Client: The target is a DUF6894 domain-containing protein from Brevundimonas, possibly just one domain of it: MATYDFILSGVDAEMSLEGAASTDAEAWREAILFLSEMLREKPVREGGAFSLQIIVRNEGREICRVGASAH

The starting binder is a nanobody (VHH): EVQLVESGGGLVQPGGSLTLSCAASGSINSNFYYAWYRQAPGKKRELVAGISPSDFPLMMDSVKGRFTISRDNAKNSVYLQMNSLRAEDTAVYYCAARDVDSGGFYYWGQGTLVTVSS

Structure prediction before any mutation:
Amino acid sequence: MATYDFILSGVDAEMSLEGAASTDAEAWREAILFLSEMLREKPVREGGAFSLQIIVRNEGREICRVGASAH
Amino acid sequence: EVQLVESGGGLVQPGGSLTLSCAASGSINSNFYYAWYRQAPGKKRELVAGISPSDFPLMMDSVKGRFTISRDNAKNSVYLQMNSLRAEDTAVYYCAARDVDSGGFYYWGQGTLVTVSS
Repeated sequence: MATYDFILSGVDAEMSLEGAASTDAEAWREAILFLSEMLREKPVREGGAFSLQIIVRNEGREICRVGASAH
Repeated sequence: EVQLVESGGGLVQPGGSLTLSCAASGSINSNFYYAWYRQAPGKKRELVAGISPSDFPLMMDSVKGRFTISRDNAKNSVYLQMNSLRAEDTAVYYCAARDVDSGGFYYWGQGTLVTVSS
């Protein structure tokens, strides 16, 4: 198991969360799931234009970025 | 449809512990994403922790090391273990759930009050 940081931006305050995963691929999949939850929570409820991004890092090294936007 | 009922809130002294429970019922299965949110008076609701269908926990940095989220699919329940409680943890805590695969609606419980006061 390794520790991954999930940095969520595009909301009022940038958030940092932590998760533990066995592989980078697991962390990628969980980031996509988390993005879908945040899209349902913030953009759908508030409406309008948005830009939302999750950066996944393992000990400072960026594993992936996943995001969504509407203009 | 899905109902979520939170329990376990109460008054606790700083440094104390509480376990919050969320029982889900209705059209529920193991493919739900669960989360705990909290809302303090005069503040907007904030995510505390989430747990995916694969038991993958995500913890807000301000509560990591103090709070633990877990789920029991056999009981359709999700838990938030809160240790080393502080006054700033005082809030109404809400359980939320969504079916990951069906694109279903986001369901919310009615909330349970946690007060941390000496």

Where do they meet?

Consultant: With each chain numbered sequentially, binder Met59 and Asp61 form backbone hydrogen bonds with target strand residues Glu18 and Ser16. CDR2 covers a hydrophobic patch around target Phe6, Leu17 and Phe34, while CDR1 and CDR3 meet a helix bearing target Glu37 and Arg40. All structures and binding outcomes here are computed, not measured.

Client: What does the binder substitution Arg98→Tyr do?

Consultant: In CDR3, Arg98 forms a salt bridge with target Glu37 but also lies against the like-charged target Arg40. The mutant is predicted to bind more weakly than the start. It cannot be placed reliably on the target; perhaps this position needs a well-placed charge to pair with one of those residues.

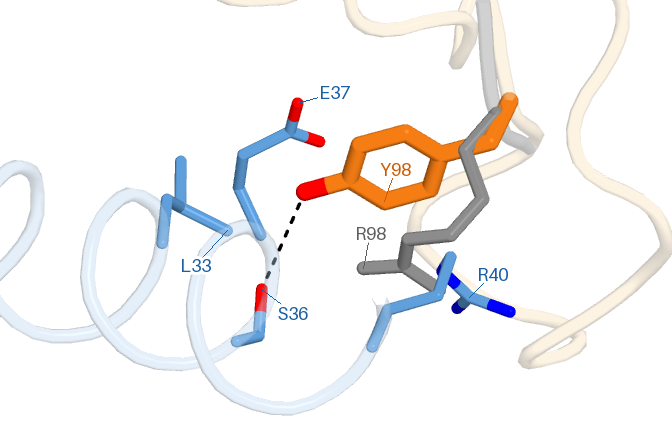
Arg98→Tyr near target Glu37 and Arg40, with the old side chain gray, the new one orange and target residues blue. Here and below, any dashes link polar atoms that lie close in one sampled model; the text follows the consensus of the predictions, so the two can differ.

Client: And Tyr33→Ile?

Consultant: Tyr33, in CDR1, rests against target Glu37. Isoleucine is disfavored by the calculation, and the binding mode becomes uncertain. A shorter, branched side chain may fail to reach the helix as the ring does.

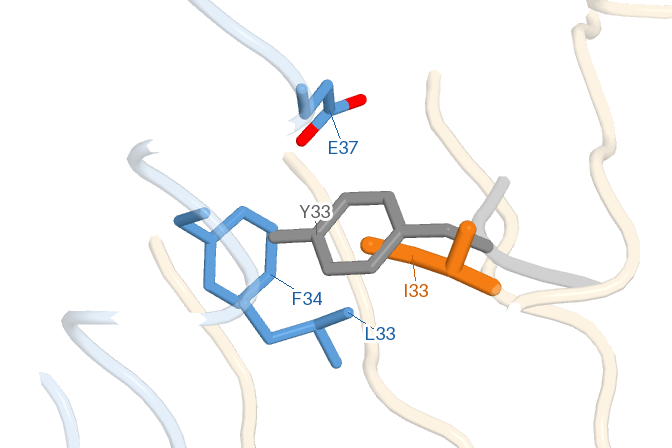
Tyr33→Ile beside target Leu33, Phe34 and Glu37.

Client: What about Tyr33→Gly?

Consultant: This removes the side chain touching target Glu37 altogether. The mutant underperforms the start in silico, with no dependable geometry to inspect. Losing the ring's surface is a plausible cause, and glycine may also loosen the loop.

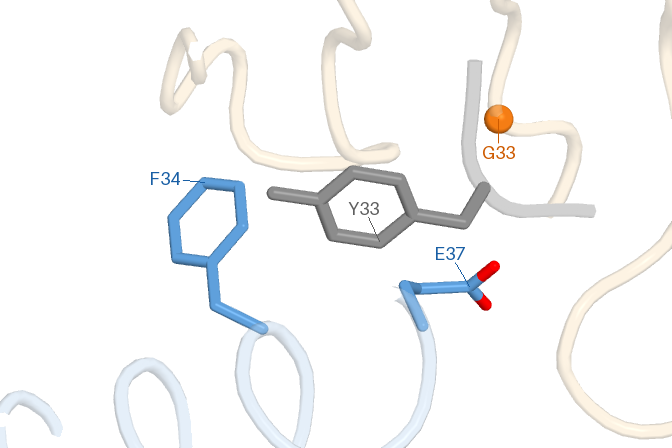
Tyr33→Gly with target Phe34 and Glu37.

Client: How does Phe56→Arg fare?

Consultant: Phe56, in CDR2, nestles among target Phe6, Gly19, Ala20, Ala21 and Glu30. Arginine is expected to reduce affinity. Its contacts are unresolved, but burying a charge on this mostly nonpolar surface probably costs more than the nearby glutamate repays.

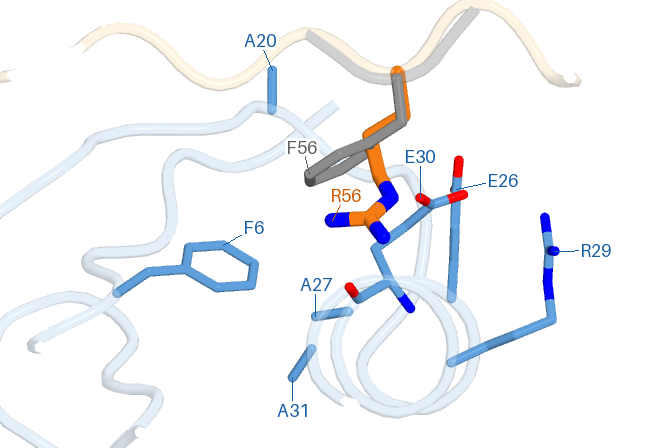
Phe56→Arg laid onto the earlier design's pose, near target Phe6, Ala20 and Glu30.

Client: And Leu58→Tyr, in the same loop?

Consultant: Leu58 fits against target Phe6, Leu17 and Phe34. The calculation disfavors tyrosine and yields no trustworthy complex. The bulky ring and its hydroxyl may be hard to accommodate in that hydrophobic patch.

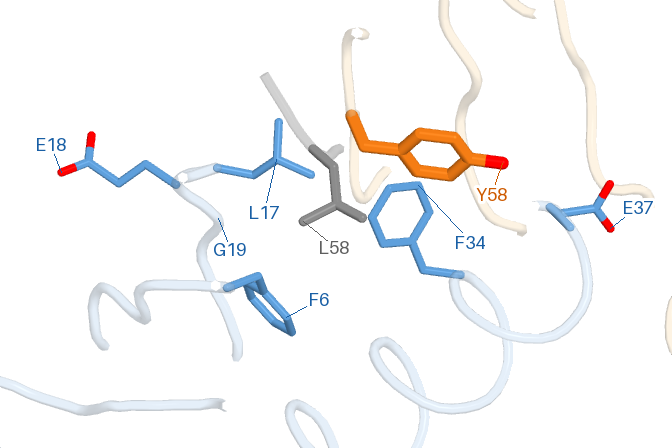
Leu58→Tyr among target Phe6, Leu17 and Phe34.

Client: What happens with Ser52→Pro?

Consultant: Ser52, also in CDR2, hydrogen-bonds to target Glu30. Predicted binding is weaker, so the start remains the current lead. The mutant's placement is unclear, but proline has no hydrogen-bond donor and could distort the loop.

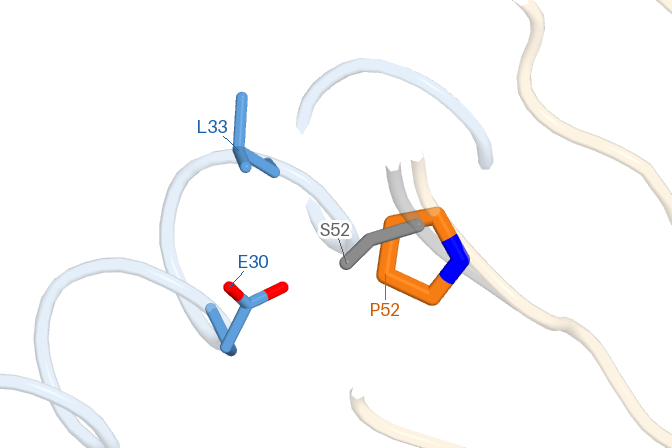
Ser52→Pro near target Glu30 and Leu33.

Client: What about Phe105→Asp?

Consultant: Phe105, in CDR3, has no consistent contact with the target. This mutant is predicted to bind far more tightly and becomes the current lead. Asp105 lies against target Arg45 and forms a salt bridge with it, suggesting that the gain comes from trading an unengaged hydrophobic group for a complementary charge.

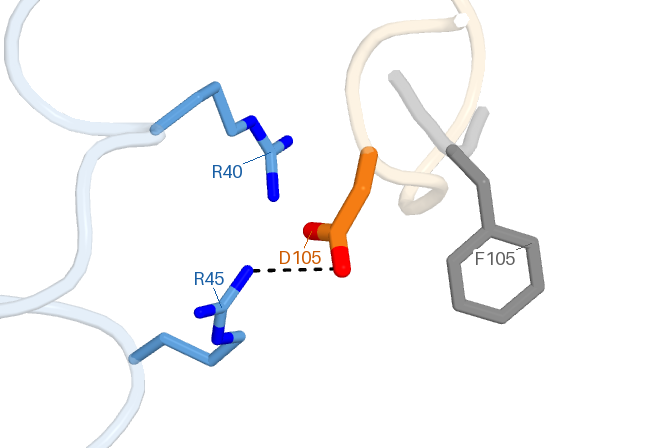
Phe105→Asp with target Arg40 and Arg45.

Client: With Asp105 in place, what does Tyr106→Trp do?

Consultant: Tyr106, its CDR3 neighbor, touches and hydrogen-bonds to target Glu37. The mutant outperforms the current lead in silico, so both substitutions carry forward. Trp106 hydrogen-bonds to the backbone of target Glu37 and spreads across that residue and target Met38, Arg40 and Glu41. The broader ring probably covers the helix better. Meanwhile, binder Asp105 switches its salt bridge from target Arg45 to Arg40.

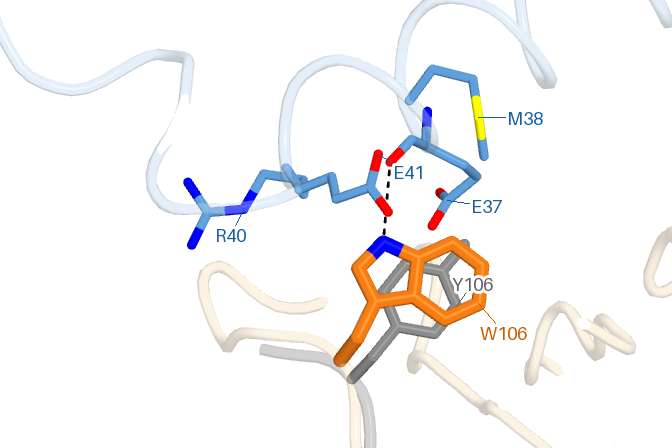
Tyr106→Trp alongside target Glu37, Met38, Arg40 and Glu41.

Client: And Asp105→Lys?

Consultant: That reverses the charge paired with target Arg40. It is expected to reduce affinity, and aspartate stays. Lysine finds no lasting partner, and binder Lys44 no longer rests against target Asp12. A positive charge presumably suits the nearby target arginines poorly.

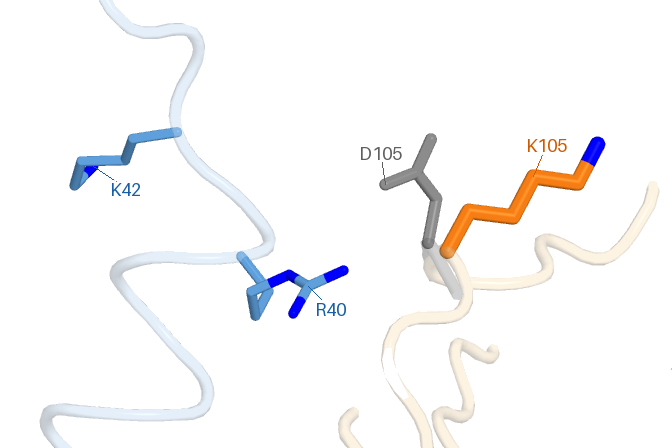
Asp105→Lys near target Arg40 and Lys42.

Client: How does Tyr33→Ile behave in the current lead?

Consultant: Here binder Tyr33 touches both Leu33 and Glu37 of the target. The mutant is predicted to bind far more weakly, without a well-defined arrangement. The CDR3 substitutions apparently cannot compensate for losing the ring.

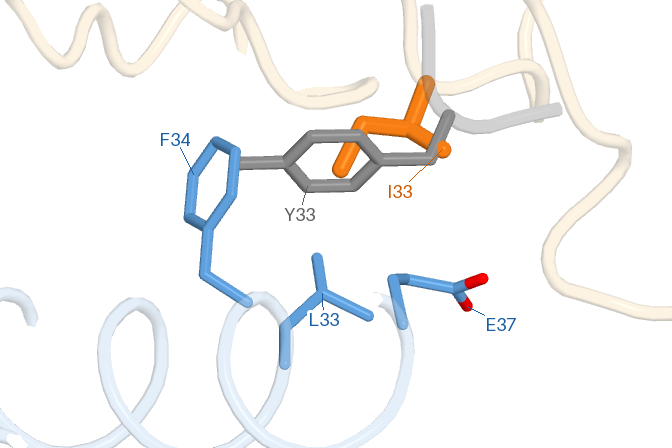
Tyr33→Ile with target Leu33, Phe34 and Glu37.

Client: What does Gly104→Phe do?

Consultant: Gly104, in CDR3, hydrogen-bonds through its backbone to target Arg40. Predicted affinity is about unchanged, and the current lead keeps glycine. Phe104 does not consistently reach the target. Binder Gly103 loses its backbone hydrogen bond to target Arg40, and binder Lys44 stops resting on target Asp12. Binder Asp105 swaps target Arg40 for Arg45, so the loop seems able to absorb the ring by rearranging its contacts.

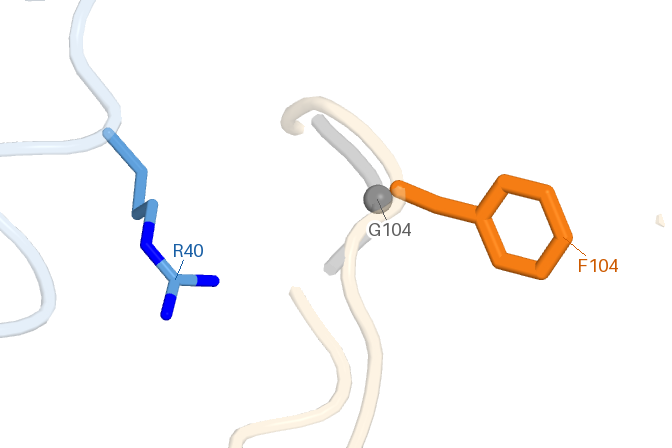
Gly104→Phe near target Arg40.

Client: What about Arg98→Lys?

Consultant: Arg98 still bridges to target Glu37 and contacts target Arg40. Lysine is strongly disfavored by the calculation, and its contacts cannot be assigned. Keeping the positive charge is not enough; the shape and placement of the charged group may matter more than its sign.

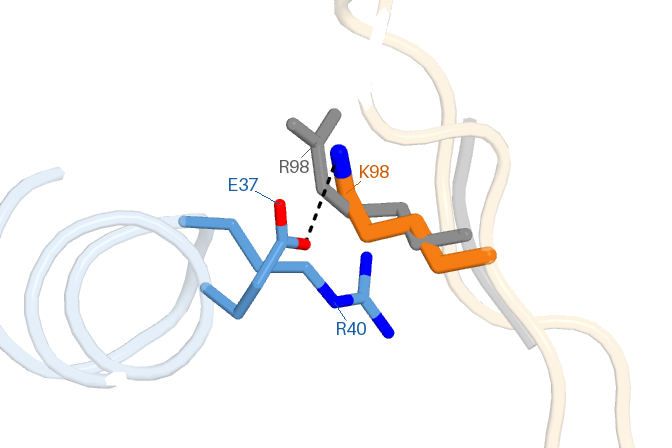
Arg98→Lys with target Glu37 and Arg40.

Client: And Leu58→Asp?

Consultant: In the current lead, Leu58 remains seated against target Phe6, Leu17 and Phe34. Aspartate is expected to reduce affinity sharply. No reliable arrangement emerges, but a carboxylate would probably have to shed its water there with no charged partner in return.

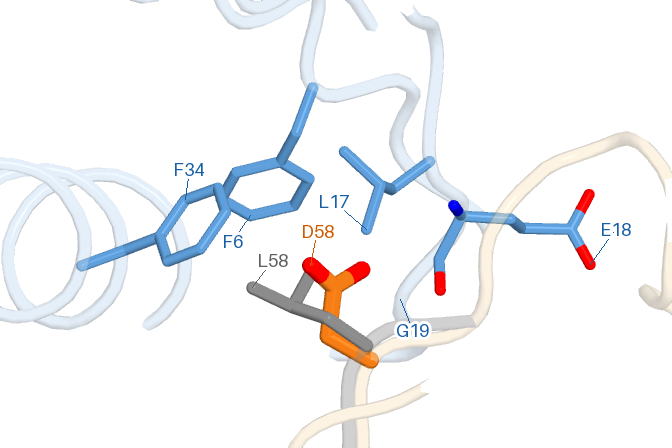
Leu58→Asp laid onto the earlier design's pose, among target Phe6, Leu17 and Phe34.

Client: How does Phe56→Arg fare in the current lead?

Consultant: Phe56 still covers target Phe6, Glu30 and the stretch from Gly19 to Ala21. The mutant underperforms in silico by a wide margin, and its position on the target is again uncertain. This surface appears to prefer a flat, nonpolar ring to a flexible, charged chain.

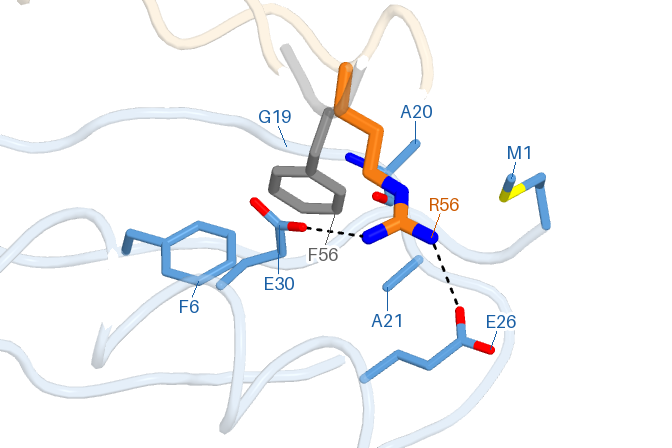
Phe56→Arg near target Phe6, Gly19, Ala20, Ala21 and Glu30.

Client: What happens with Gly104→Trp?

Consultant: This replaces the glycine whose backbone bonds to target Arg40. The mutant is predicted to bind far more weakly than the current lead. Trp104 leans on that arginine, and binder Val100 gains a backbone hydrogen bond to it, but binder Asp105 loses its salt bridge. Binder Lys44 and Met60 also lose their packing against target Asp12 and Met15, respectively. Since phenylalanine is tolerated, the trouble may be that the larger ring leaves Asp105 without a replacement partner.

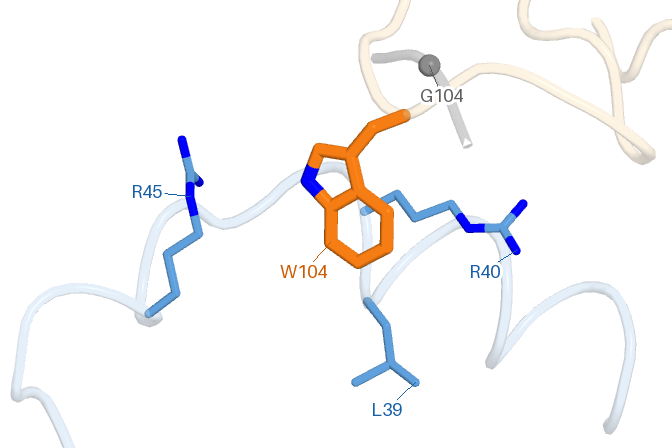
Gly104→Trp with target Leu39, Arg40 and Arg45.

Client: And Arg98→Asp?

Consultant: This reverses the charge of the residue that pairs with target Glu37 and lies beside target Arg40. The mutant is favored by the calculation and becomes the current lead. Asp98 forms a salt bridge with target Arg40 while touching the like-charged target Glu37. Binder Gly103 and Asp105 lose their bonds to that arginine, and binder Lys44 no longer rests on target Asp12. A short acid may be better placed for pairing here, though the contacts alone do not explain the gain.

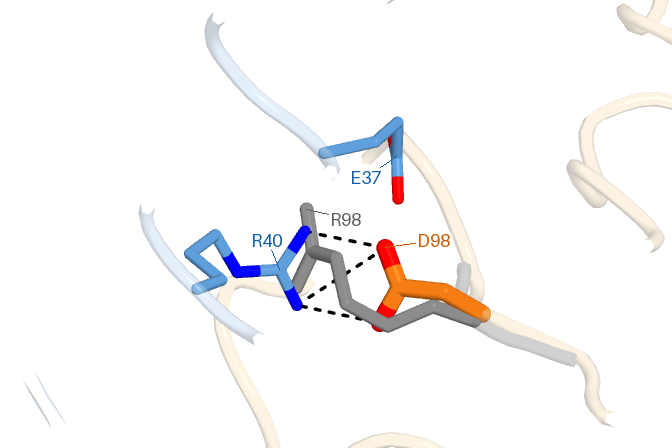
Arg98→Asp with target Glu37 and Arg40.

Client: Which design ranks highest overall?

Consultant: The one carrying Arg98→Asp, Phe105→Asp and Tyr106→Trp. It is predicted to bind far more tightly than the start, with a confidently modelled interface. Its sequence is: EVQLVESGGGLVQPGGSLTLSCAASGSINSNFYYAWYRQAPGKKRELVAGISPSDFPLMMDSVKGRFTISRDNAKNSVYLQMNSLRAEDTAVYYCAADDVDSGGDWYWGQGTLVTVSS

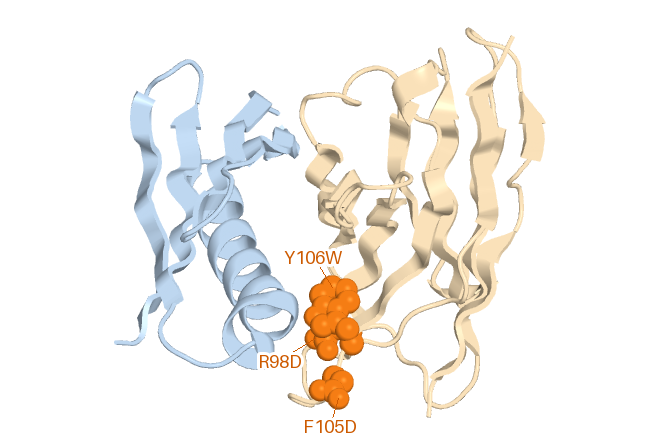
The final complex, with the target pale blue, the binder pale orange, and the side chains of Asp98, Asp105 and Trp106 as orange spheres.

Client: So what does this target want from a binder?

Consultant: The predictions favor nonpolar side chains on the hydrophobic patch, namely binder Phe56 and Leu58, supported by Leu47. Beside them, binder Ser52 offers a hydroxyl to target Glu30, while binder Met59 and Asp61 pair with the target strand. On the helix, they favor aromatic rings at binder Tyr33 and Trp106, and aspartates at binder positions 98 and 105, near the target's arginines. Asp105 brings the largest predicted gain, although it has no steady salt bridge in the final model.

They disfavor arginine at binder position 56, tyrosine or aspartate at 58, proline at 52, and isoleucine or glycine at 33. In CDR3, they argue against tyrosine or lysine at 98, lysine at 105, and tryptophan at 104, where glycine suffices and phenylalanine adds nothing.